Student: The target is an OsmC family peroxiredoxin from Methanopyri.

Target sequence: MGQVEPRCVFLGDGECEVEFVDGERMRLKSGKVAGPGEVSPLHLLAASALACTVMNAGHALEKEGIEAEVTGEARAEKDERRNVVCSIDIVIRVKPEGDVDPEEVERVARKGAAKCVITRTLGPVIVDVDVEVV

Starting binder: GVTQKEIVEAFYKLLKEGKDEEAAKALAKFLQKTLYKDEDEEVVEYRAKAIVELNRQFLDKESIETDMKHILKKATQKEIEEFLNLLESN

Structure prediction before any mutation:
Amino acid sequence: MGQVEPRCVFLGDGECEVEFVDGERMRLKSGKVAGPGEVSPLHLLAASALACTVMNAGHALEKEGIEAEVTGEARAEKDERRNVVCSIDIVIRVKPEGDVDPEEVERVARKGAAKCVITRTLGPVIVDVDVEVV
Amino acid sequence: GVTQKEIVEAFYKLLKEGKDEEAAKALAKFLQKTLYKDEDEEVVEYRAKAIVELNRQFLDKESIETDMKHILKKATQKEIEEFLNLLESN
Repeated sequence: MGQVEPRCVFLGDGECEVEFVDGERMRLKSGKVAGPGEVSPLHLLAASALACTVMNAGHALEKEGIEAEVTGEARAEKDERRNVVCSIDIVIRVKPEGDVDPEEVERVARKGAAKCVITRTLGPVIVDVDVEVV
Repeated sequence: GVTQKEIVEAFYKLLKEGKDEEAAKALAKFLQKTLYKDEDEEVVEYRAKAIVELNRQFLDKESIETDMKHILKKATQKEIEEFLNLLESN
């Protein structure tokens, strides 16, 4: 069953606390008040797309028998005028073990990344995924 | 060559004329060759329709320009020319 049931309480002044599962909580601030180092709902959206993409790339590499370190980072842009997230740019970095063809590593990782359920769900968001073999 | 402004104008015109399906088909064809080349055709069609629907909701050139900046960011001049041709053939 693919269900998750987070809960959230508003704390006032643009703040809330989300409980993802029992005992796993995070304080968030709205983008209007969040300062440097503070987490907002936009960060959660970007992080979910990023994590899903990294995990799908990693899974595809594992299925092909390619051992690799897989990391990534993302940048999400909000269009303030429309109040929507308009883009998420994702970079996946793959460091394979042994002498594996880097073009094959990139191809496998890209195909895996493209199966991310989160980015598929975010239809109107312009998602750009780059894969770098290091 | 073909500019981002020309794409925005052509896309906006299609929406102004109520030709959302035509705009979505042109966009899907472009995205399938560029940004979303590794995705299934059905997913790319879904994304294109979603982009058109959001721009239908706001229906203005500035919104379209914001999206097109990201859509066209890594496209070649040849791909952009092909996109314009698709948009203008309706």

All structures and outcomes here are predictions, with no measured affinities behind them. What does L54A+F58Y+D67A do to the starting binder?

Tutor: The modelled interaction gets much weaker. Originally, binder Leu54 in helix 3 rests against target Val84 and Pro124, while target Arg82 meets binder Phe58 and forms a salt bridge with Asp67 in helix 4. The variant cannot be placed reliably, plausibly because the alanines remove both nonpolar surface and a charge pair. The start remains the running best.

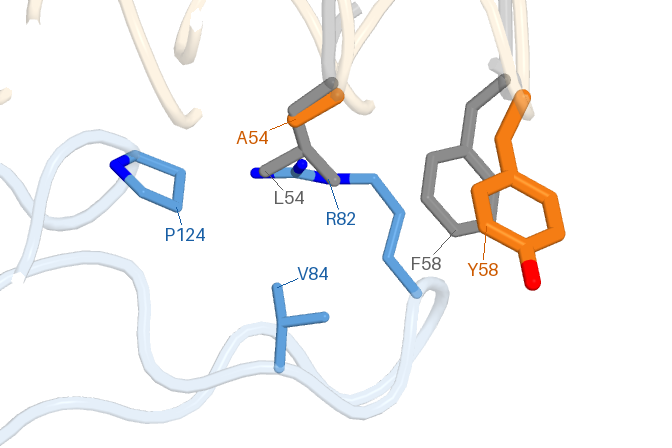
L54A and F58Y near target Arg82, Val84 and Pro124, with old side chains gray, new ones orange and target residues blue. Here and below, any dashes link polar atoms that lie close in one sampled model; the discussion ignores those that don't recur across predictions.

Student: What about Y36F+K73I?

Tutor: It is a poorer predicted binder. Tyr36, in a binder loop, hydrogen-bonds to the backbone of target Val127; phenylalanine lacks the hydroxyl and only grazes that residue. In helix 4, Ile73 gives up lysine's salt bridge to target Asp89. These losses seem to outweigh removing a positive charge near target Arg75.

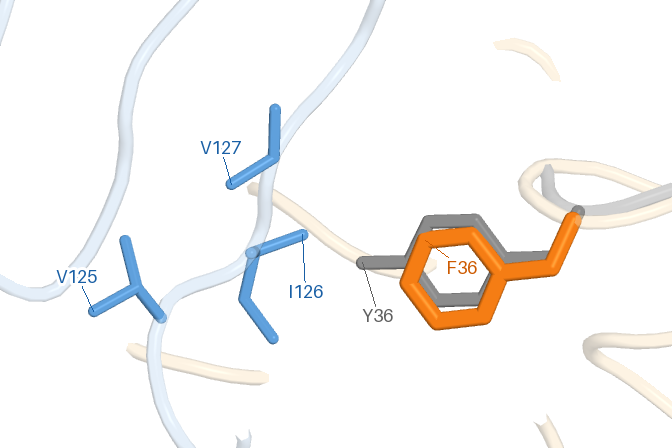
Y36F beside target Val125, Ile126 and Val127.

Student: How does R47K+L54R fare?

Tutor: The modelled interaction gets stronger, making this the running best. In helix 3, Lys47 keeps the hydrogen bond to target Thr119's backbone and adds contact with target Arg120 and Gly123. Arg54 still covers target Val84 and Pro124, but also hydrogen-bonds to the backbone of Val85 and Pro124. Its hydrocarbon stem can stand in for leucine while its tip reaches carbonyls, which may offset the like charge of target Arg82 nearby.

Elsewhere, binder Glu39 engages target Ala114 and Arg120, and target Ile126 trades contact with binder Ile51 for Asp67. Neither replacement can take the credit alone.

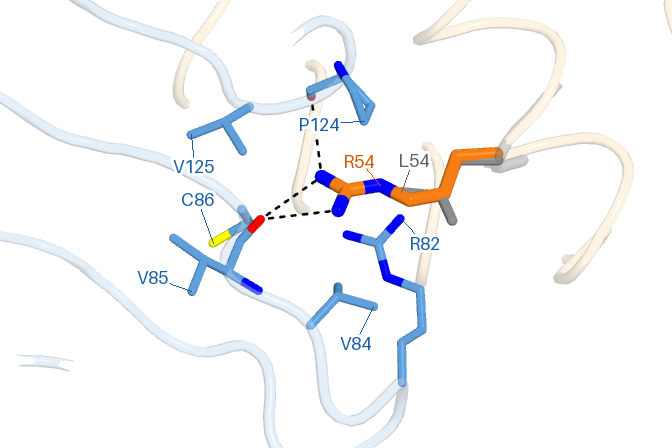
L54R among target Arg82, Val84, Val85 and Pro124.

Student: And E17Q+E39L on top of that?

Tutor: This is a better predicted binder, and both replacements carry forward. Binder Leu39 keeps its loop against target Ala114 but loses glutamate's salt bridge to Arg120, while binder Lys47 gains a hydrogen bond to target Leu122's backbone. Leucine may suit the nonpolar alanine better. Position 17 in helix 1 has no lasting target contact either way, though an indirect contribution is possible.

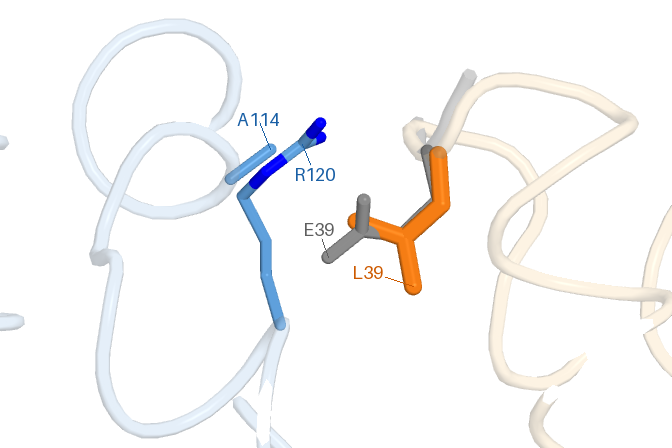
E39L next to target Ala114 and Arg120.

Student: What happens with F58Y+I71V?

Tutor: The modelled interaction weakens. Binder position 58 still touches target Arg82, and position 71 in helix 4 still touches target Ile126. Tyrosine adds a hydroxyl and valine is smaller, but the contacts themselves do not explain the decline.

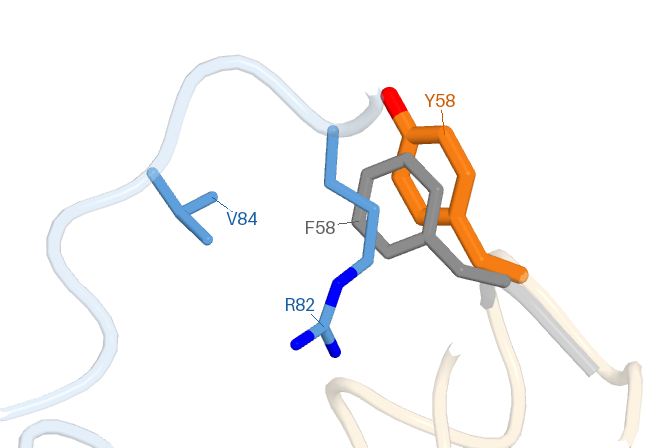
F58Y alongside target Arg82 and Val84.

Student: What comes of D40Y+K47F?

Tutor: A much poorer predicted binder, with no dependable placement on the target. In the running best, loop residue Asp40 pairs with target Arg120, and Lys47 donates hydrogen bonds to the target backbone at Thr119 and Leu122. Phenylalanine's ring cannot supply those bonds, and either aromatic might crowd the site.

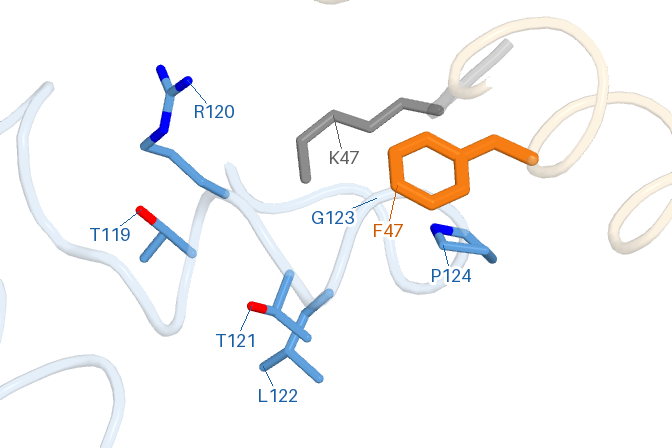
K47F by the target stretch from Thr119 to Pro124.

Student: How about A50R+R54K+N55R?

Tutor: The modelled interaction becomes far weaker, and the binder's position is uncertain. All three sit in helix 3. Ala50 lies against target Gly123 and Pro124, where arginine probably lacks room. Lysine may not reproduce Arg54's backbone bonds, and replacing Asn55, which only brushes target Arg82, adds positive charge near that arginine.

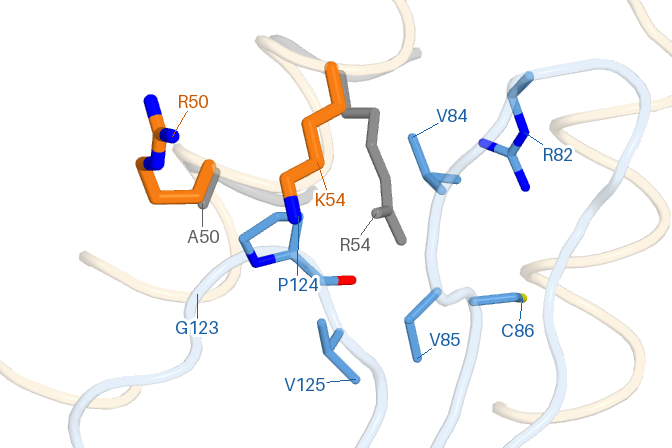
R54K and A50R laid onto the earlier design's pose, near target Arg82, Val84, Gly123 and Pro124.

Student: And K47Y+S63Q+H70Y?

Tutor: That variant is a far poorer predicted binder, without a trustworthy bound arrangement. Besides Lys47's backbone bonds, it puts the polar contacts of helix 4 at risk: Ser63 hydrogen-bonds to target Arg81, and His70 to target Glu77 and Ser87. The larger replacements can form hydrogen bonds too, but perhaps not at the same distances and angles.

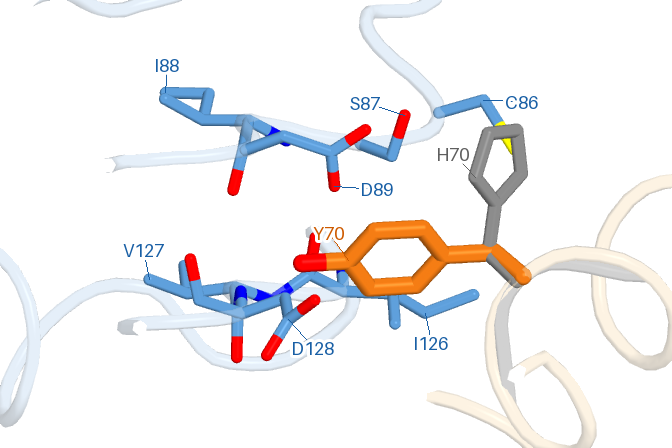
H70Y laid onto the earlier design's pose, near target Cys86, Ser87 and Ile126.

Student: What does L39E+R54L give?

Tutor: A weaker modelled interaction. Both positions return to their starting residues. Binder Glu39 regains its salt bridge with target Arg120, but Leu54 touches target Val84 and Pro124 without bonding to the backbone, and binder Lys47 loses target Gly123. The restored charge pair apparently does not compensate.

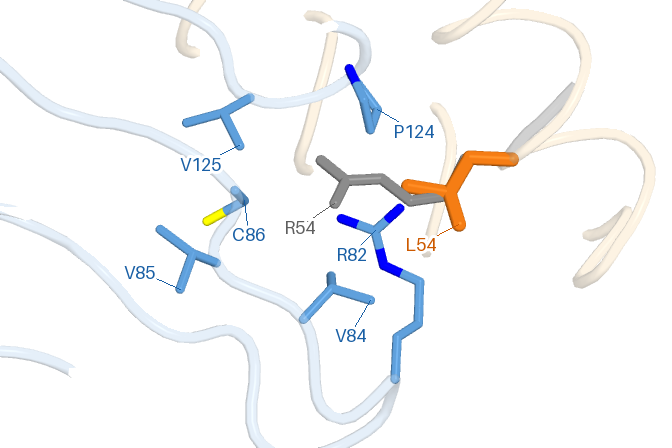
R54L facing target Val84, Val85 and Pro124.

Student: How does R54K+F58L compare with the running best?

Tutor: The modelled interaction is much weaker. Binder Lys54 keeps its contact and hydrogen bond with target Pro124 but loses Val84 and Val85, and binder Lys47 again loses target Gly123. Leu58 still meets target Arg82, which gains a hydrogen bond from binder Asn55. This suggests that arginine's broad tip matters beyond its charge, although losing the ring at 58 may also cost something.

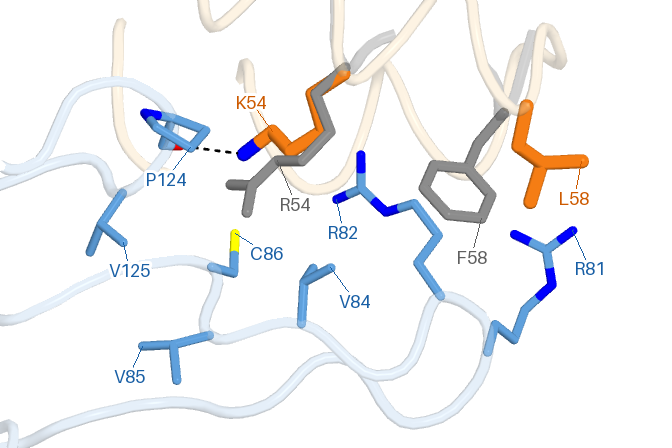
R54K and F58L with target Arg82, Val84, Val85 and Pro124.

Student: What is the effect of D40I+K74M?

Tutor: It makes a much poorer predicted binder. Both loop positions lose salt bridges: Asp40 with target Arg120, and Lys74 with target Asp128 and Asp130. Ile40 and Met74 only skim Arg120 and Asp128, respectively, so the charge pairs seem to be given up for little nonpolar contact.

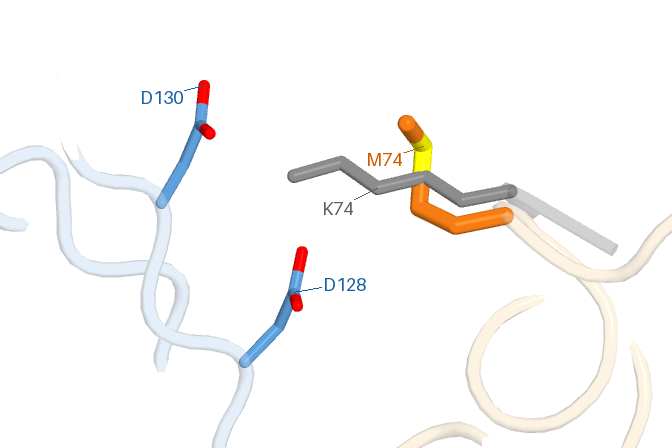
K74M opposite target Asp128 and Asp130.

Student: And E62F+S63T+K74Y?

Tutor: The modelled interaction weakens sharply, and no convincing complex emerges. Binder Glu62 and Ser63 normally hold target Arg81 through a salt bridge and a hydrogen bond. Phenylalanine removes the charge, and threonine's branch may disturb the fit. Tyrosine also cannot replace Lys74's charge beside the target aspartates.

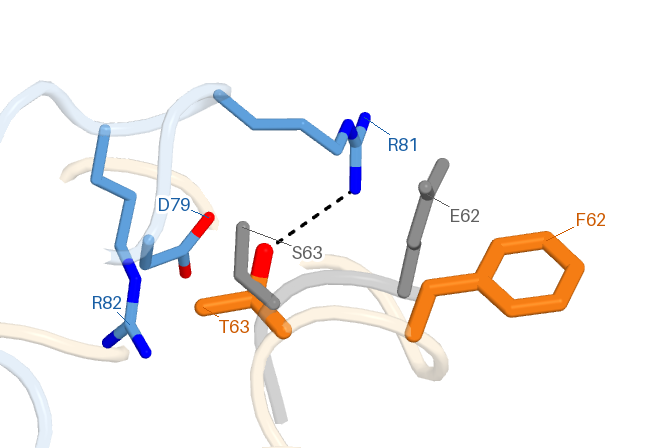
S63T and E62F near target Asp79, Arg81 and Arg82.

Student: Where does R54F+I71V land?

Tutor: It is a poorer predicted binder than the running best. Binder Phe54 lies against target Arg82, Val84 and Pro124 but makes no backbone hydrogen bonds, and Lys47's contact with target Gly123 disappears. Val71 still reaches target Ile126. The missing bonds are a plausible cause, though I71V also appears in an earlier setback.

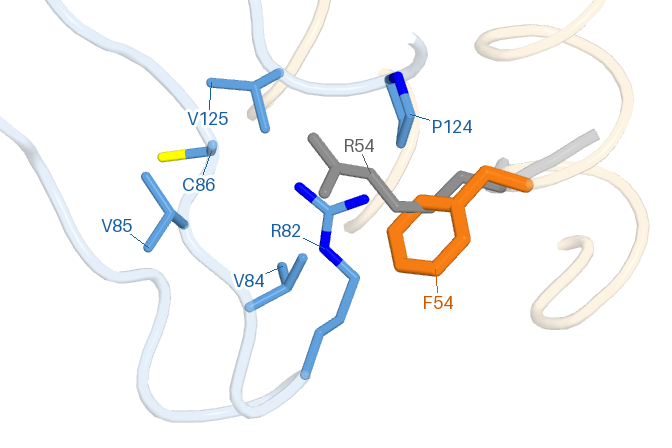
R54F amid target Arg82, Val84, Val85 and Pro124.

Student: What about D40P+E62V+I80K?

Tutor: The modelled interaction gets stronger, and this variant becomes the running best. Binder Pro40 and Val62 rest against target Arg120 and Arg81, respectively, without the former salt bridges. Arginine has a nonpolar stem as well as a charge, and exposed salt bridges often contribute little. Proline may also steady the loop, which could distinguish it from tyrosine and isoleucine there. Position 80 in helix 5 makes no persistent target contact before or after, and the three effects cannot be separated.

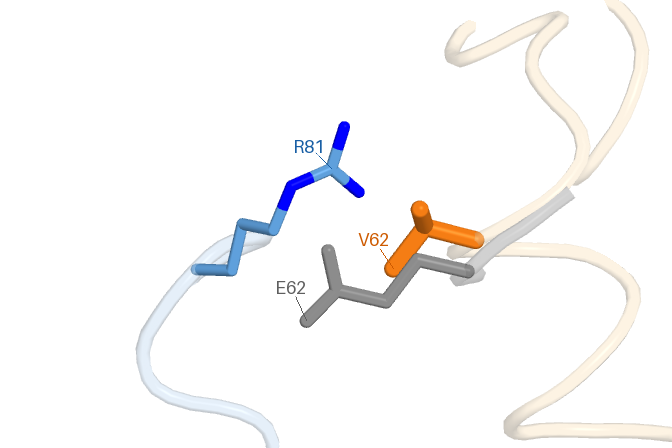
E62V beside target Arg81.

Student: How does K47F+F58Y turn out?

Tutor: It is a far poorer predicted binder, whose placement is unresolved. Lys47's bonds to the target backbone again lose their donor, while the ring beside target Arg82 gains a hydroxyl. The earlier F58Y+I71V variant keeps a defined complex, so Phe47 is the likelier culprit, although the backgrounds differ.

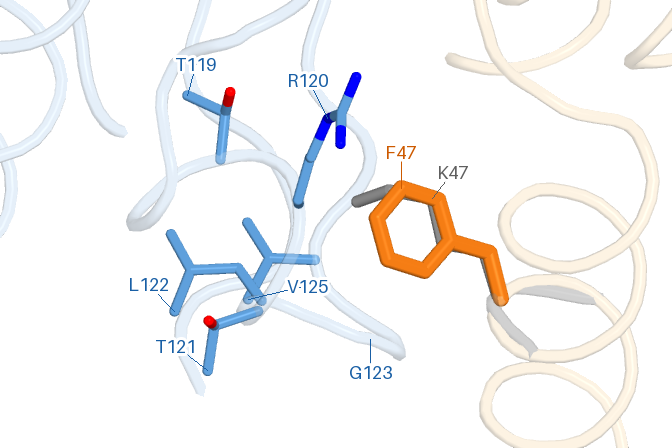
K47F laid onto the earlier design's pose, by target Thr119, Arg120, Leu122 and Gly123.

Student: What follows from L35F+K37W+S63W?

Tutor: A much weaker modelled interaction, with no reliable bound structure. In the running best's loop, Leu35 touches target Asp128 and Lys37 sits near target Arg110. Removing that like charge might help, but all three replacements add bulk. Tryptophan seems especially hard to fit where little Ser63 meets target Arg81 and Arg82.

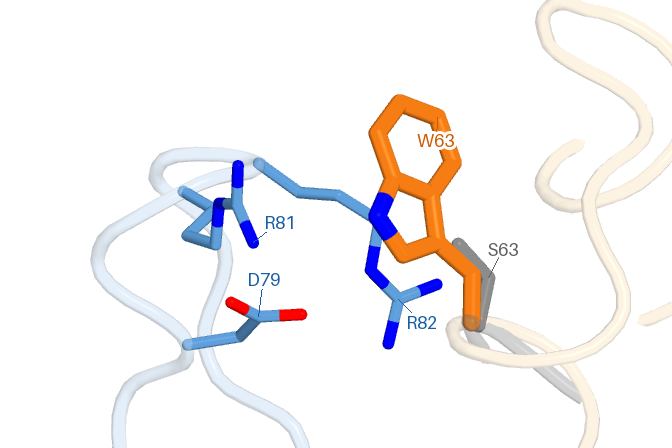
S63W next to target Asp79, Arg81 and Arg82.

Student: And D38S+V43L?

Tutor: This variant is a much poorer predicted binder. Binder loop position 38 has only glancing target contact either way. Leu43 in helix 3 touches target Arg120 as valine does, but binder Pro40 loses that arginine, and Lys37 is no longer near target Arg110. The loop may shift, though these modest changes do not fully explain so large a drop.

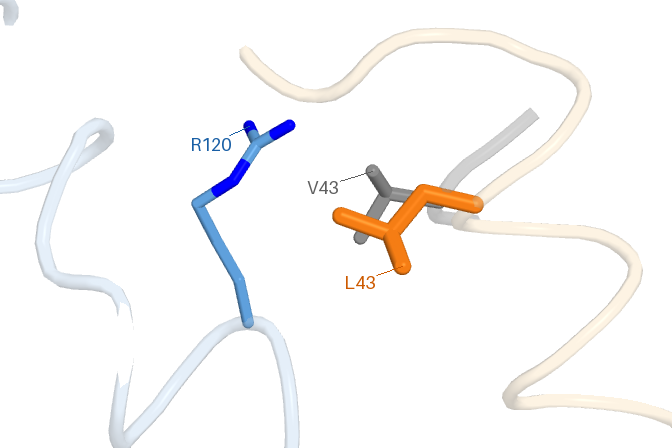
V43L alongside target Arg120.

Student: Which design is best overall?

Tutor: The one carrying E17Q+E39L+D40P+R47K+L54R+E62V+I80K. It is a far better predicted binder than the start, with a confidently modelled interface.

Its sequence is: GVTQKEIVEAFYKLLKQGKDEEAAKALAKFLQKTLYKDLPEEVVEYKAKAIVERNRQFLDKVSIETDMKHILKKATQKEKEEFLNLLESN

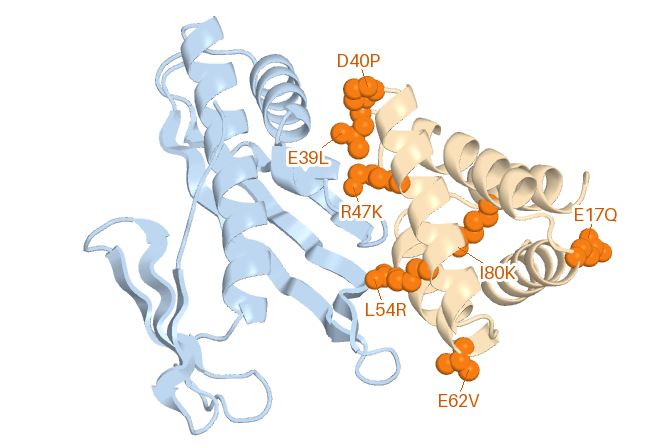
The whole final complex, with the target pale blue, the binder pale orange and side chains that differ from the start as orange spheres.

Student: So what does this target want from a binder?

Tutor: The predictions favor hydrogen bonds to the target backbone from Thr119 to Val127, and at Val85. Binder Lys47 and Arg54 combine those bonds with side-chain packing, supported by Tyr36 and by the untested Tyr46, which bonds to target Thr121. Around them, the favored binder has nonpolar residues: Leu39 at target Ala114, Pro40 and Val43 at Arg120, Phe58 at Arg82, Val62 at Arg81, and Ile71 at Ile126.

It also keeps Ala50 and Ser63 small, retains His70's hydrogen bonds, and matches charges, with Asp67 facing target Arg82, Lys73 facing Asp89, and Lys74 facing Asp128 and Asp130. Salt bridges from binder positions 39, 40 and 62 appear dispensable, given suitable replacements.

The predictions disfavor aromatics at 47, alternatives to arginine at 54, extra bulk at 50 or 63, and uncharged residues at 73 or 74. Since every variant combines replacements, each of these preferences remains an inference.